Engineer: The target is a thioredoxin family protein from Flavobacteriales: MQTDKPKNTVIFIYTDWCNYCKAMENTTFKHKKIIDKLNNEYYFTMLNAEEKQDIKFCGKTFHFKPTGTNTGIQELAETLGNIDGRVSYPILVILNSKNEIIFQHSNFLNSSEMILILEKIYH

The starting minibinder is: NRKEELLKDLKELIDKLEKLANGEDVDLDEIEEFAKELYKKWYPENKDPDLERLYKDAIMFINGARGNDEEPEEKKDVAKIIMEAFEKYYDKLQ

The predicted pose of the binder on its target:
Amino acid sequence: MQTDKPKNTVIFIYTDWCNYCKAMENTTFKHKKIIDKLNNEYYFTMLNAEEKQDIKFCGKTFHFKPTGTNTGIQELAETLGNIDGRVSYPILVILNSKNEIIFQHSNFLNSSEMILILEKIYH
Amino acid sequence: NRKEELLKDLKELIDKLEKLANGEDVDLDEIEEFAKELYKKWYPENKDPDLERLYKDAIMFINGARGNDEEPEEKKDVAKIIMEAFEKYYDKLQ
């Protein structure tokens, strides 16, 4: 009997105005080893925290939640990215194959830190 | 006038960040102190959330640059992105 190992999911939560998110996209996520690991060992996706369209995830629909004039947060980003009562971008979330959160981190991660995380979380 | 004074202070911080982005040896304590004094002087004037965000980005970058010498080229790239964010703010004020 042969089975493929279930892949964990890496989600990068960002906004268009977040300078540290831009910095991470242009440094850490450009690193060849990280690109290779994300493409081969994980499911990888990016989530704009201010996405206005509904997102279906785990049989539930998540809506954009306005928080003021011209401001708001996508409920999925709030759900996955809330760390100790705060959503502070950028956020890296890793889900297992049952879509349970197994890792959360807010703020910048350089390439060396990301490689260590991806190596230790890999299953 | 106050606008010219703010622009002068911003330009000085931008120049310091540019040196970091170019890999020059600069005193990070001096840059941190300058950024803190700039924020303390100007944030109360209008409570601009863009200035608050830029300040926090700069302080976090300086603290990270001080603590870890891994990935020196990435540090320069991050410094450039932070510097350019301050440049965009500077240009908006003109």
């Amino acid at each position: 009997m042969q089975t493929d190992k279930p892949k964990n999911t890496v989600i990068f939560i960002y906004t268009d105005w977040c300078n540290y998110c831009k910095a991470m996209e242009n440094t850490t996520f450009k690193h060849k080893k990280i690109i290779d690991k994300l493409n081969n060992e994980y499911y990888f996706t990016m989530l704009n925290a201010e996405e206005k369209q509904d997102i279906k995830f785990c049989g539930k629909t998540f809506h954009f939640k306005p928080t003021g004039t011209n401001t708001g947060i996508q409920e999925l980003a709030e759900t996955l990215g809330n760390i100790d009562g705060r959503v502070s971008y950028p956020i890296l979330v890793i889900l297992n194959s049952k879509n349970e959160i197994i890792f959360q981190h807010s703020n910048f991660l350089n390439s060396s830190e990301m490689i260590l995380i991806l190596e230790k979380i890999y299953h | 006038n106050r606008k010219e004074e703010l622009l002068k202070d911003l330009k000085e911080l931008i120049d310091k960040l540019e040196k970091l982005a170019n890999g020059e040896d600069v005193d990070l304590d001096e840059i941190e102190e300058f950024a803190k004094e700039l924020y303390k002087k100007w944030y109360p004037e209008n409570k601009d959330p863009d200035l608050e965000r830029l300040y926090k980005d700069a302080i976090m970058f300086i603290n990270g640059a001080r603590g870890n010498d891994e990935e020196p080229e990435e540090k320069k790239d991050v410094a450039k992105i932070i510097m350019e964010a301050f440049e965009k703010y500077y240009d908006k004020l003109q």

Every structure here is predicted, and every verdict on binding is computed from those structures rather than measured.

The first step is E to K at binder position 74, in helix 4. E74 rests against target T27 and S111, hydrogen bonding to the serine's side chain and backbone. Briefly, what is the predicted effect on binding?

Analyst: It impairs it severely. The variant has no reliable placement on the target, probably because lysine's amine cannot accept hydrogen bonds as the carboxylate does. E74 stays.

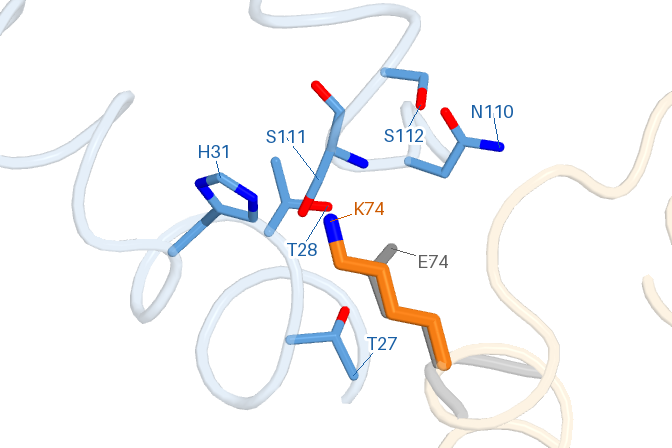
E to K at position 74, overlaid on the earlier pose, with the old side chain gray, the new one orange, and target residues including T27 and S111 blue. The close-ups each come from a single predicted structure, whose polar contacts are dashed; the text follows the consensus of the predictions, so the two can differ.

Engineer: The binder's loop residue E70 only grazes target N110 and S112. Would E to A at position 70 be a gain or a loss?

Analyst: A predicted loss, so E70 remains. The binding arrangement becomes uncertain, which such faint contacts do not explain.

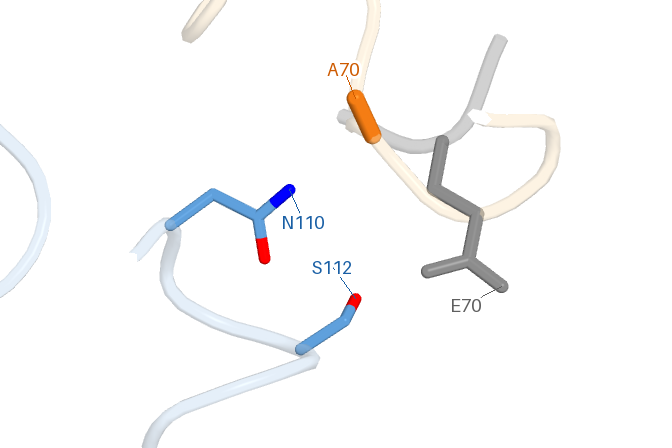
E to A at position 70, beside target N110 and S112.

Engineer: In the binder's helix 4, D77 lies against target T27. Does D to V at position 77 enhance affinity over the working design?

Analyst: Yes, predicted affinity is enhanced, and V77 is carried forward. Valine still meets T27, and binder E71 gains a hydrogen bond to the backbone of target S112. A small nonpolar group may suit the threonine's methyl better than a charge does.

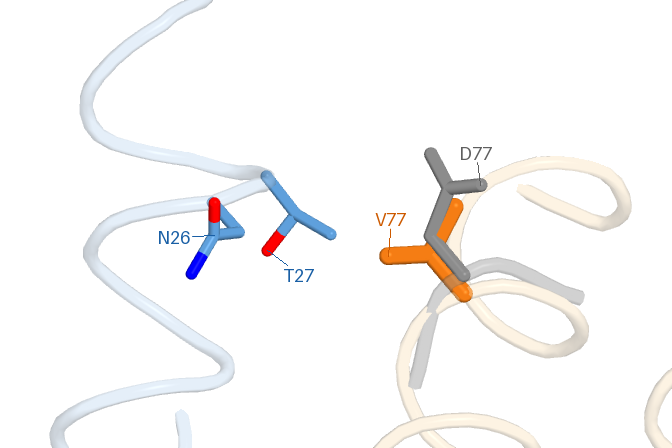
D to V at position 77, with target N26 and T27.

Engineer: Could E to Y at position 74 boost binding? It replaces the glutamate that touches target T27 and bonds to S111.

Analyst: No, it is expected to reduce binding sharply, and is dropped. No dependable pose emerges. The bulky, neutral ring probably cannot reproduce the carboxylate's fit at S111.

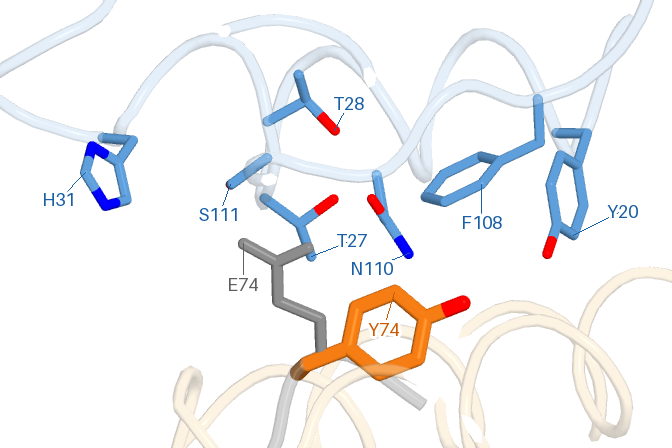
E to Y at position 74, among target T27, F108 and S111.

Engineer: E to Q at position 74 keeps roughly the shape of the side chain that meets target T27 and S111. Which bin: stronger binder, weaker binder or no change?

Analyst: A much weaker binder in the prediction, so E74 stays. The complex is again poorly defined. Since glutamine is similar in size, the charge or the pair of accepting oxygens seems to matter.

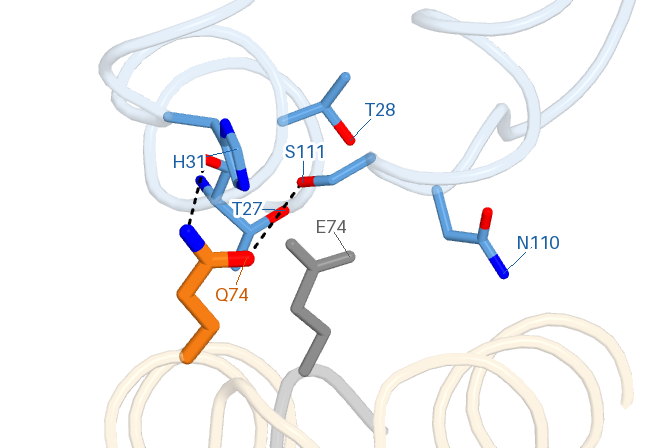
E to Q at position 74, near target T27, H31 and S111.

Engineer: In the working design, E70 now leans on target S112. Briefly, what does E to P at position 70 do to binding?

Analyst: It has essentially no predicted effect and is not kept. Proline contacts target F108, and binder V77 reaches target N26. However, binder M60 loses target N107, binder E71 loses its packing and backbone bond with target S112, and binder D69 approaches the like-charged target E113. These changes may offset one another.

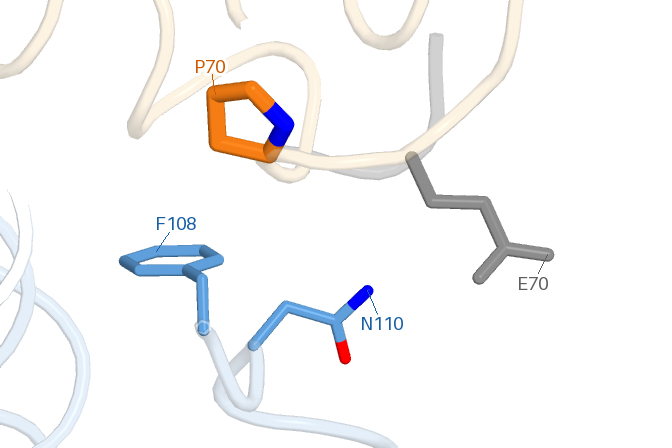
E to P at position 70, with the old binder overlaid on the new pose beside target F108 and N110.

Engineer: A85, in the binder's helix 4, just brushes target N19. Would A to V at position 85 be a gain or a loss?

Analyst: A computed gain, and V85 joins the working design. Valine sits against N19, and binder I82 gains contact with target N19 and Y20, although binder I81 loses target K22. The added methyl groups plausibly fill space that alanine leaves open.

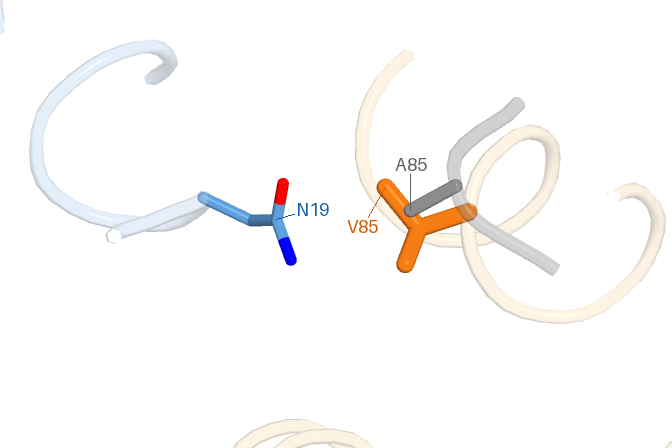
A to V at position 85, next to target N19.

Engineer: In helix 3, binder D57 hydrogen bonds to target N19 and touches Y20. Does D to E at position 57 enhance affinity?

Analyst: No, predicted affinity is greatly diminished, and D57 is retained. The variant has no convincing bound position. The charge is unchanged, so the extra methylene probably carries the carboxylate out of place for N19.

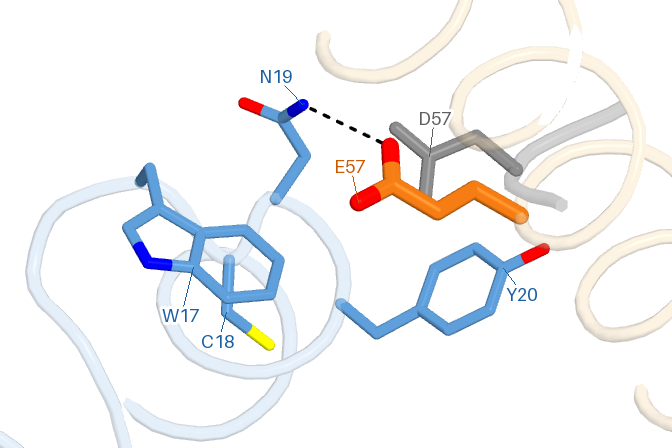
D to E at position 57, with target W17, C18, N19 and Y20.

Engineer: Binder E70 is back to skimming target N110 and S112. Could reversing its charge, with E to R at position 70, boost binding?

Analyst: No, binding is expected to stay about level, so the working design stands. Arginine lies against S112, while binder I81 loses target N26. This loop position apparently does not require a negative charge.

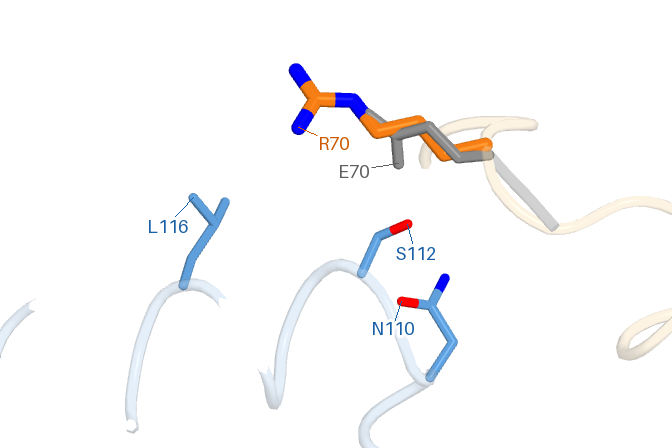
E to R at position 70, near target N110, S112 and L116.

Engineer: E to Y at position 74 comes up again, now with V85 present. The glutamate still touches target T27 and bonds to S111. Stronger binder, weaker binder or no change?

Analyst: A far weaker binder as modelled, and E74 is kept. Again there is no trustworthy pose, suggesting that the added packing farther along helix 4 cannot make up for the S111 bonds.

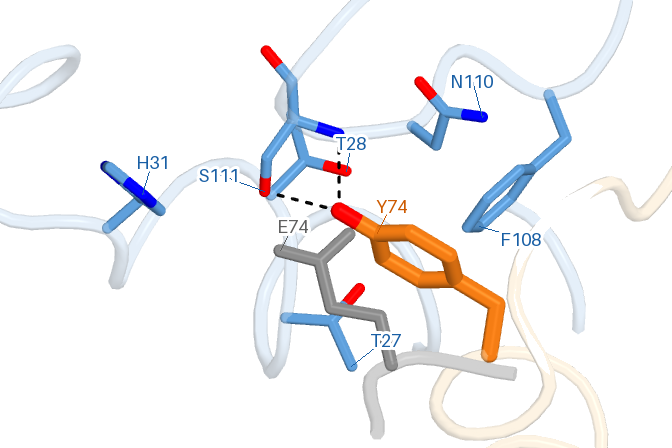
E to Y at position 74, with target T27, H31, F108 and S111.

Engineer: D to T at position 57 replaces the aspartate that bonds to target N19 and rests on Y20. In brief, what happens to binding?

Analyst: Predicted binding is impaired, so D57 stays. Threonine keeps both interactions, so the contacts alone do not explain the drop. Its hydroxyl may be a weaker partner for the asparagine than a carboxylate is.

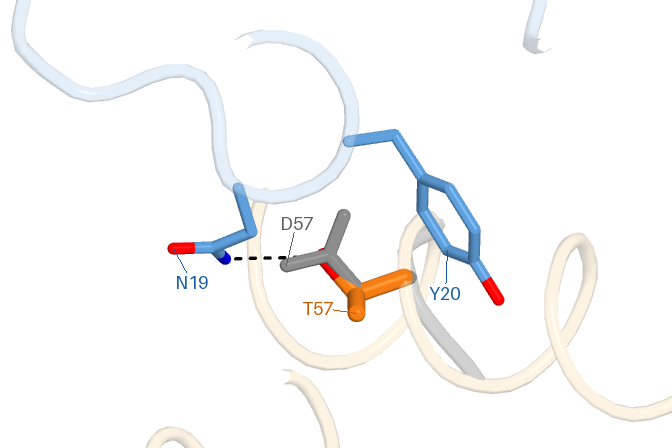
D to T at position 57, beside target N19 and Y20.

Engineer: I82, in the binder's helix 4, fits against target N19 and Y20. Would I to V at position 82 be a gain or a loss?

Analyst: A large predicted loss, and I82 remains. Valine reaches only Y20, and the binder shifts. Binder N68 gains a hydrogen bond to target S112, but helix 3 loses R53's contact with target W17, D57's bond to target N19 and F61's backbone bond to target Y20. The missing methyl group seems to help seat the binder as a whole.

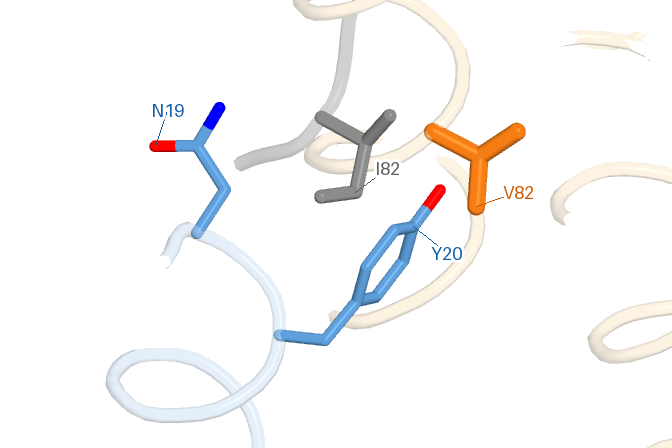
I to V at position 82, with target N19 and Y20.

Engineer: The binder's loop residue D69 has no consistent contact with the target. Does D to T at position 69 enhance affinity?

Analyst: No, computed affinity is much diminished, and the substitution is discarded. Threonine makes no lasting contact either, so the interface offers no explanation. Aspartate might help shape the loop leading to binder E71 and E74.

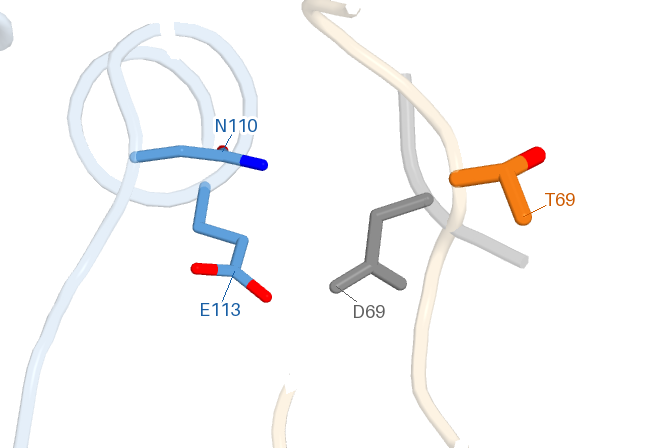
D to T at position 69, shown with target N110 and E113.

Engineer: R53, in the binder's helix 3, lies against target W17. Could R to W at position 53 boost binding?

Analyst: No, it is predicted to reduce binding, so R53 stays. Tryptophan still touches W17, but binder I82 loses target N19. Arginine's flexible chain and positive tip may suit the target's indole better than another rigid ring does.

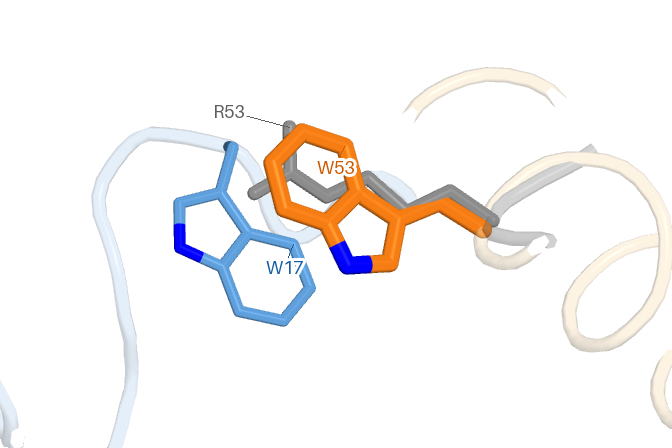
R to W at position 53, beside target W17.

Engineer: I to M at position 82 changes the side chain that meets target N19 and Y20. Where does it sort: stronger, weaker or unchanged?

Analyst: Much weaker by prediction, and I82 is retained. This variant cannot be placed with confidence. Together with the valine result, that suggests the site needs both isoleucine's length and its branched shape.

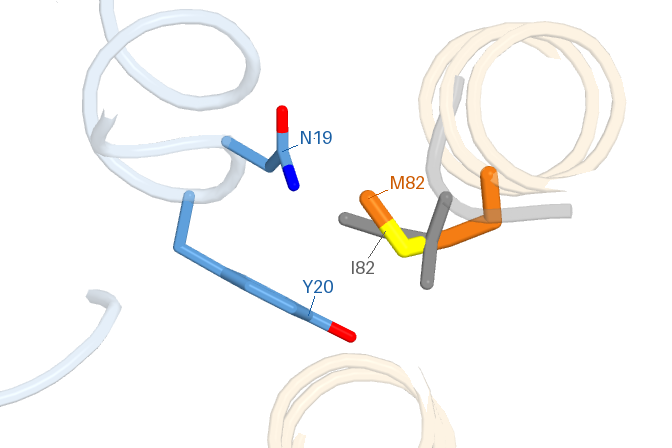
I to M at position 82, near target N19 and Y20.

Engineer: D to A at position 57 trims the side chain that bonds to target N19 and contacts Y20. Briefly, the effect on binding?

Analyst: It badly impairs predicted binding and is not adopted. No clear pose results. Alanine's side chain cannot hydrogen bond, which may be why it fares worse than threonine.

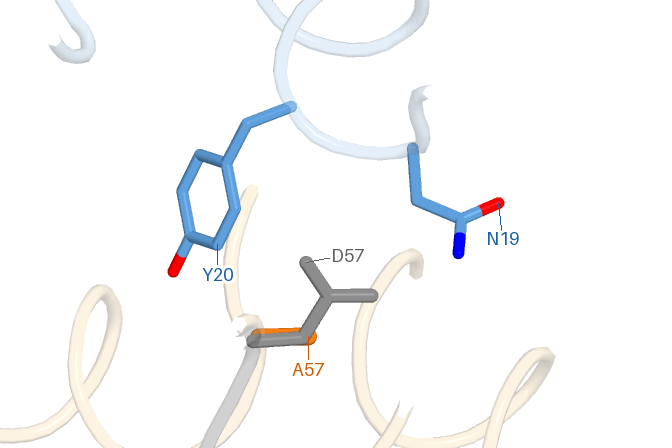
D to A at position 57, overlaid on the earlier pose with target N19 and Y20.

Engineer: Would R to E at position 53, reversing the charge that lies against target W17, be a gain or a loss?

Analyst: A heavy computed loss, so R53 remains. The binder's placement becomes unreliable. An electron-rich indole face favors a cation over an anion, which would fit neutral tryptophan doing worse than arginine here, and glutamate worse still.

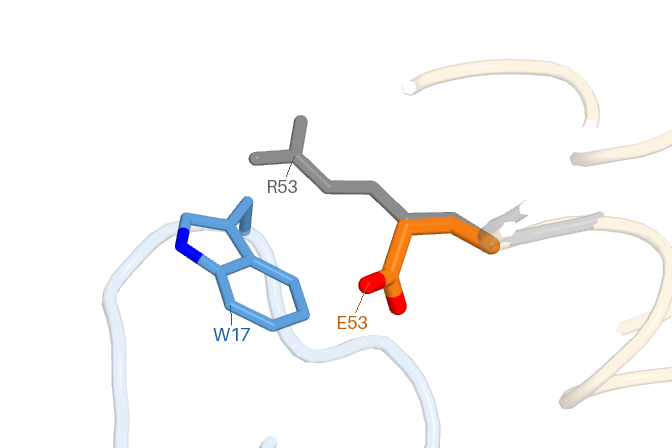
R to E at position 53, overlaid on the earlier pose beside target W17.

Engineer: The binder's loop residue E71 touches target N110 and S112 and hydrogen bonds to that serine. Does E to Y at position 71 enhance affinity?

Analyst: No, predicted affinity is greatly diminished, and E71 stays. Tyrosine instead meets target H31, S111 and I115. Backbone hydrogen bonds appear between binder D57 and target Y20 and between binder G64 and target N110, and binder M60 reaches target F108. But binder R53 loses target W17, D57 loses its bond to target N19, and binder V78 loses Y20. The new contacts apparently cannot replace those given up.

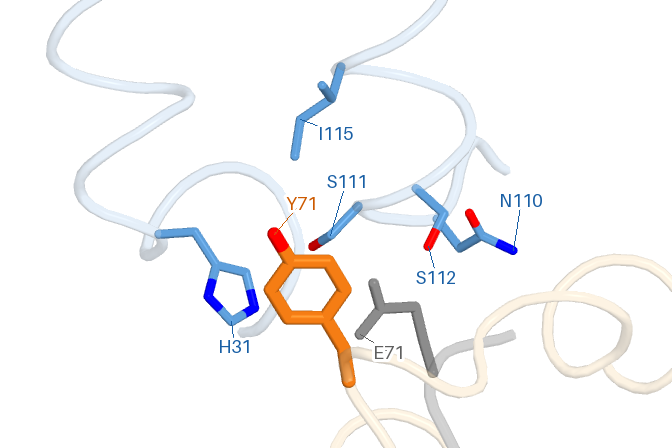
E to Y at position 71, among target H31, N110, S111, S112 and I115.

Engineer: Which design comes out best overall?

Analyst: The one carrying D to V at position 77 and A to V at position 85. It is predicted to bind far better than the start, with a confidently modelled interface: NRKEELLKDLKELIDKLEKLANGEDVDLDEIEEFAKELYKKWYPENKDPDLERLYKDAIMFINGARGNDEEPEEKKVVAKIIMEVFEKYYDKLQ

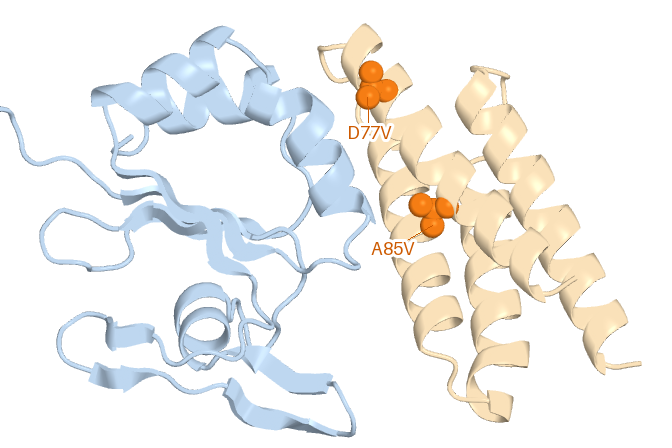
The whole final complex, with the target pale blue, the binder pale orange and the side chains that differ from the start as orange spheres.

Engineer: What does this target want from a binder?

Analyst: The predictions favor precisely placed carboxylates around a nonpolar center. Binder E74 bonds to target S111, binder E71 to target S112, and the shorter binder D57 to target N19. Arginine at binder position 53 is preferred against target W17.

Along helix 4, they favor branched nonpolar side chains: valine at 77 against target T27, valine at 85 against target N19, and isoleucine at 82 against target N19 and Y20. Binder M60, F61 and V78 also engage target Y20, and binder I81 meets target A23 and N26, though no substitution tests those positions.

The predictions argue against neutralizing, reversing or lengthening the bonding acids, putting an acid beside target W17, or replacing binder I82 even with valine or methionine. In the binder's loop, position 70 tolerates proline or arginine without benefit, but alanine there and threonine at 69 are best avoided, despite how little those positions touch the target.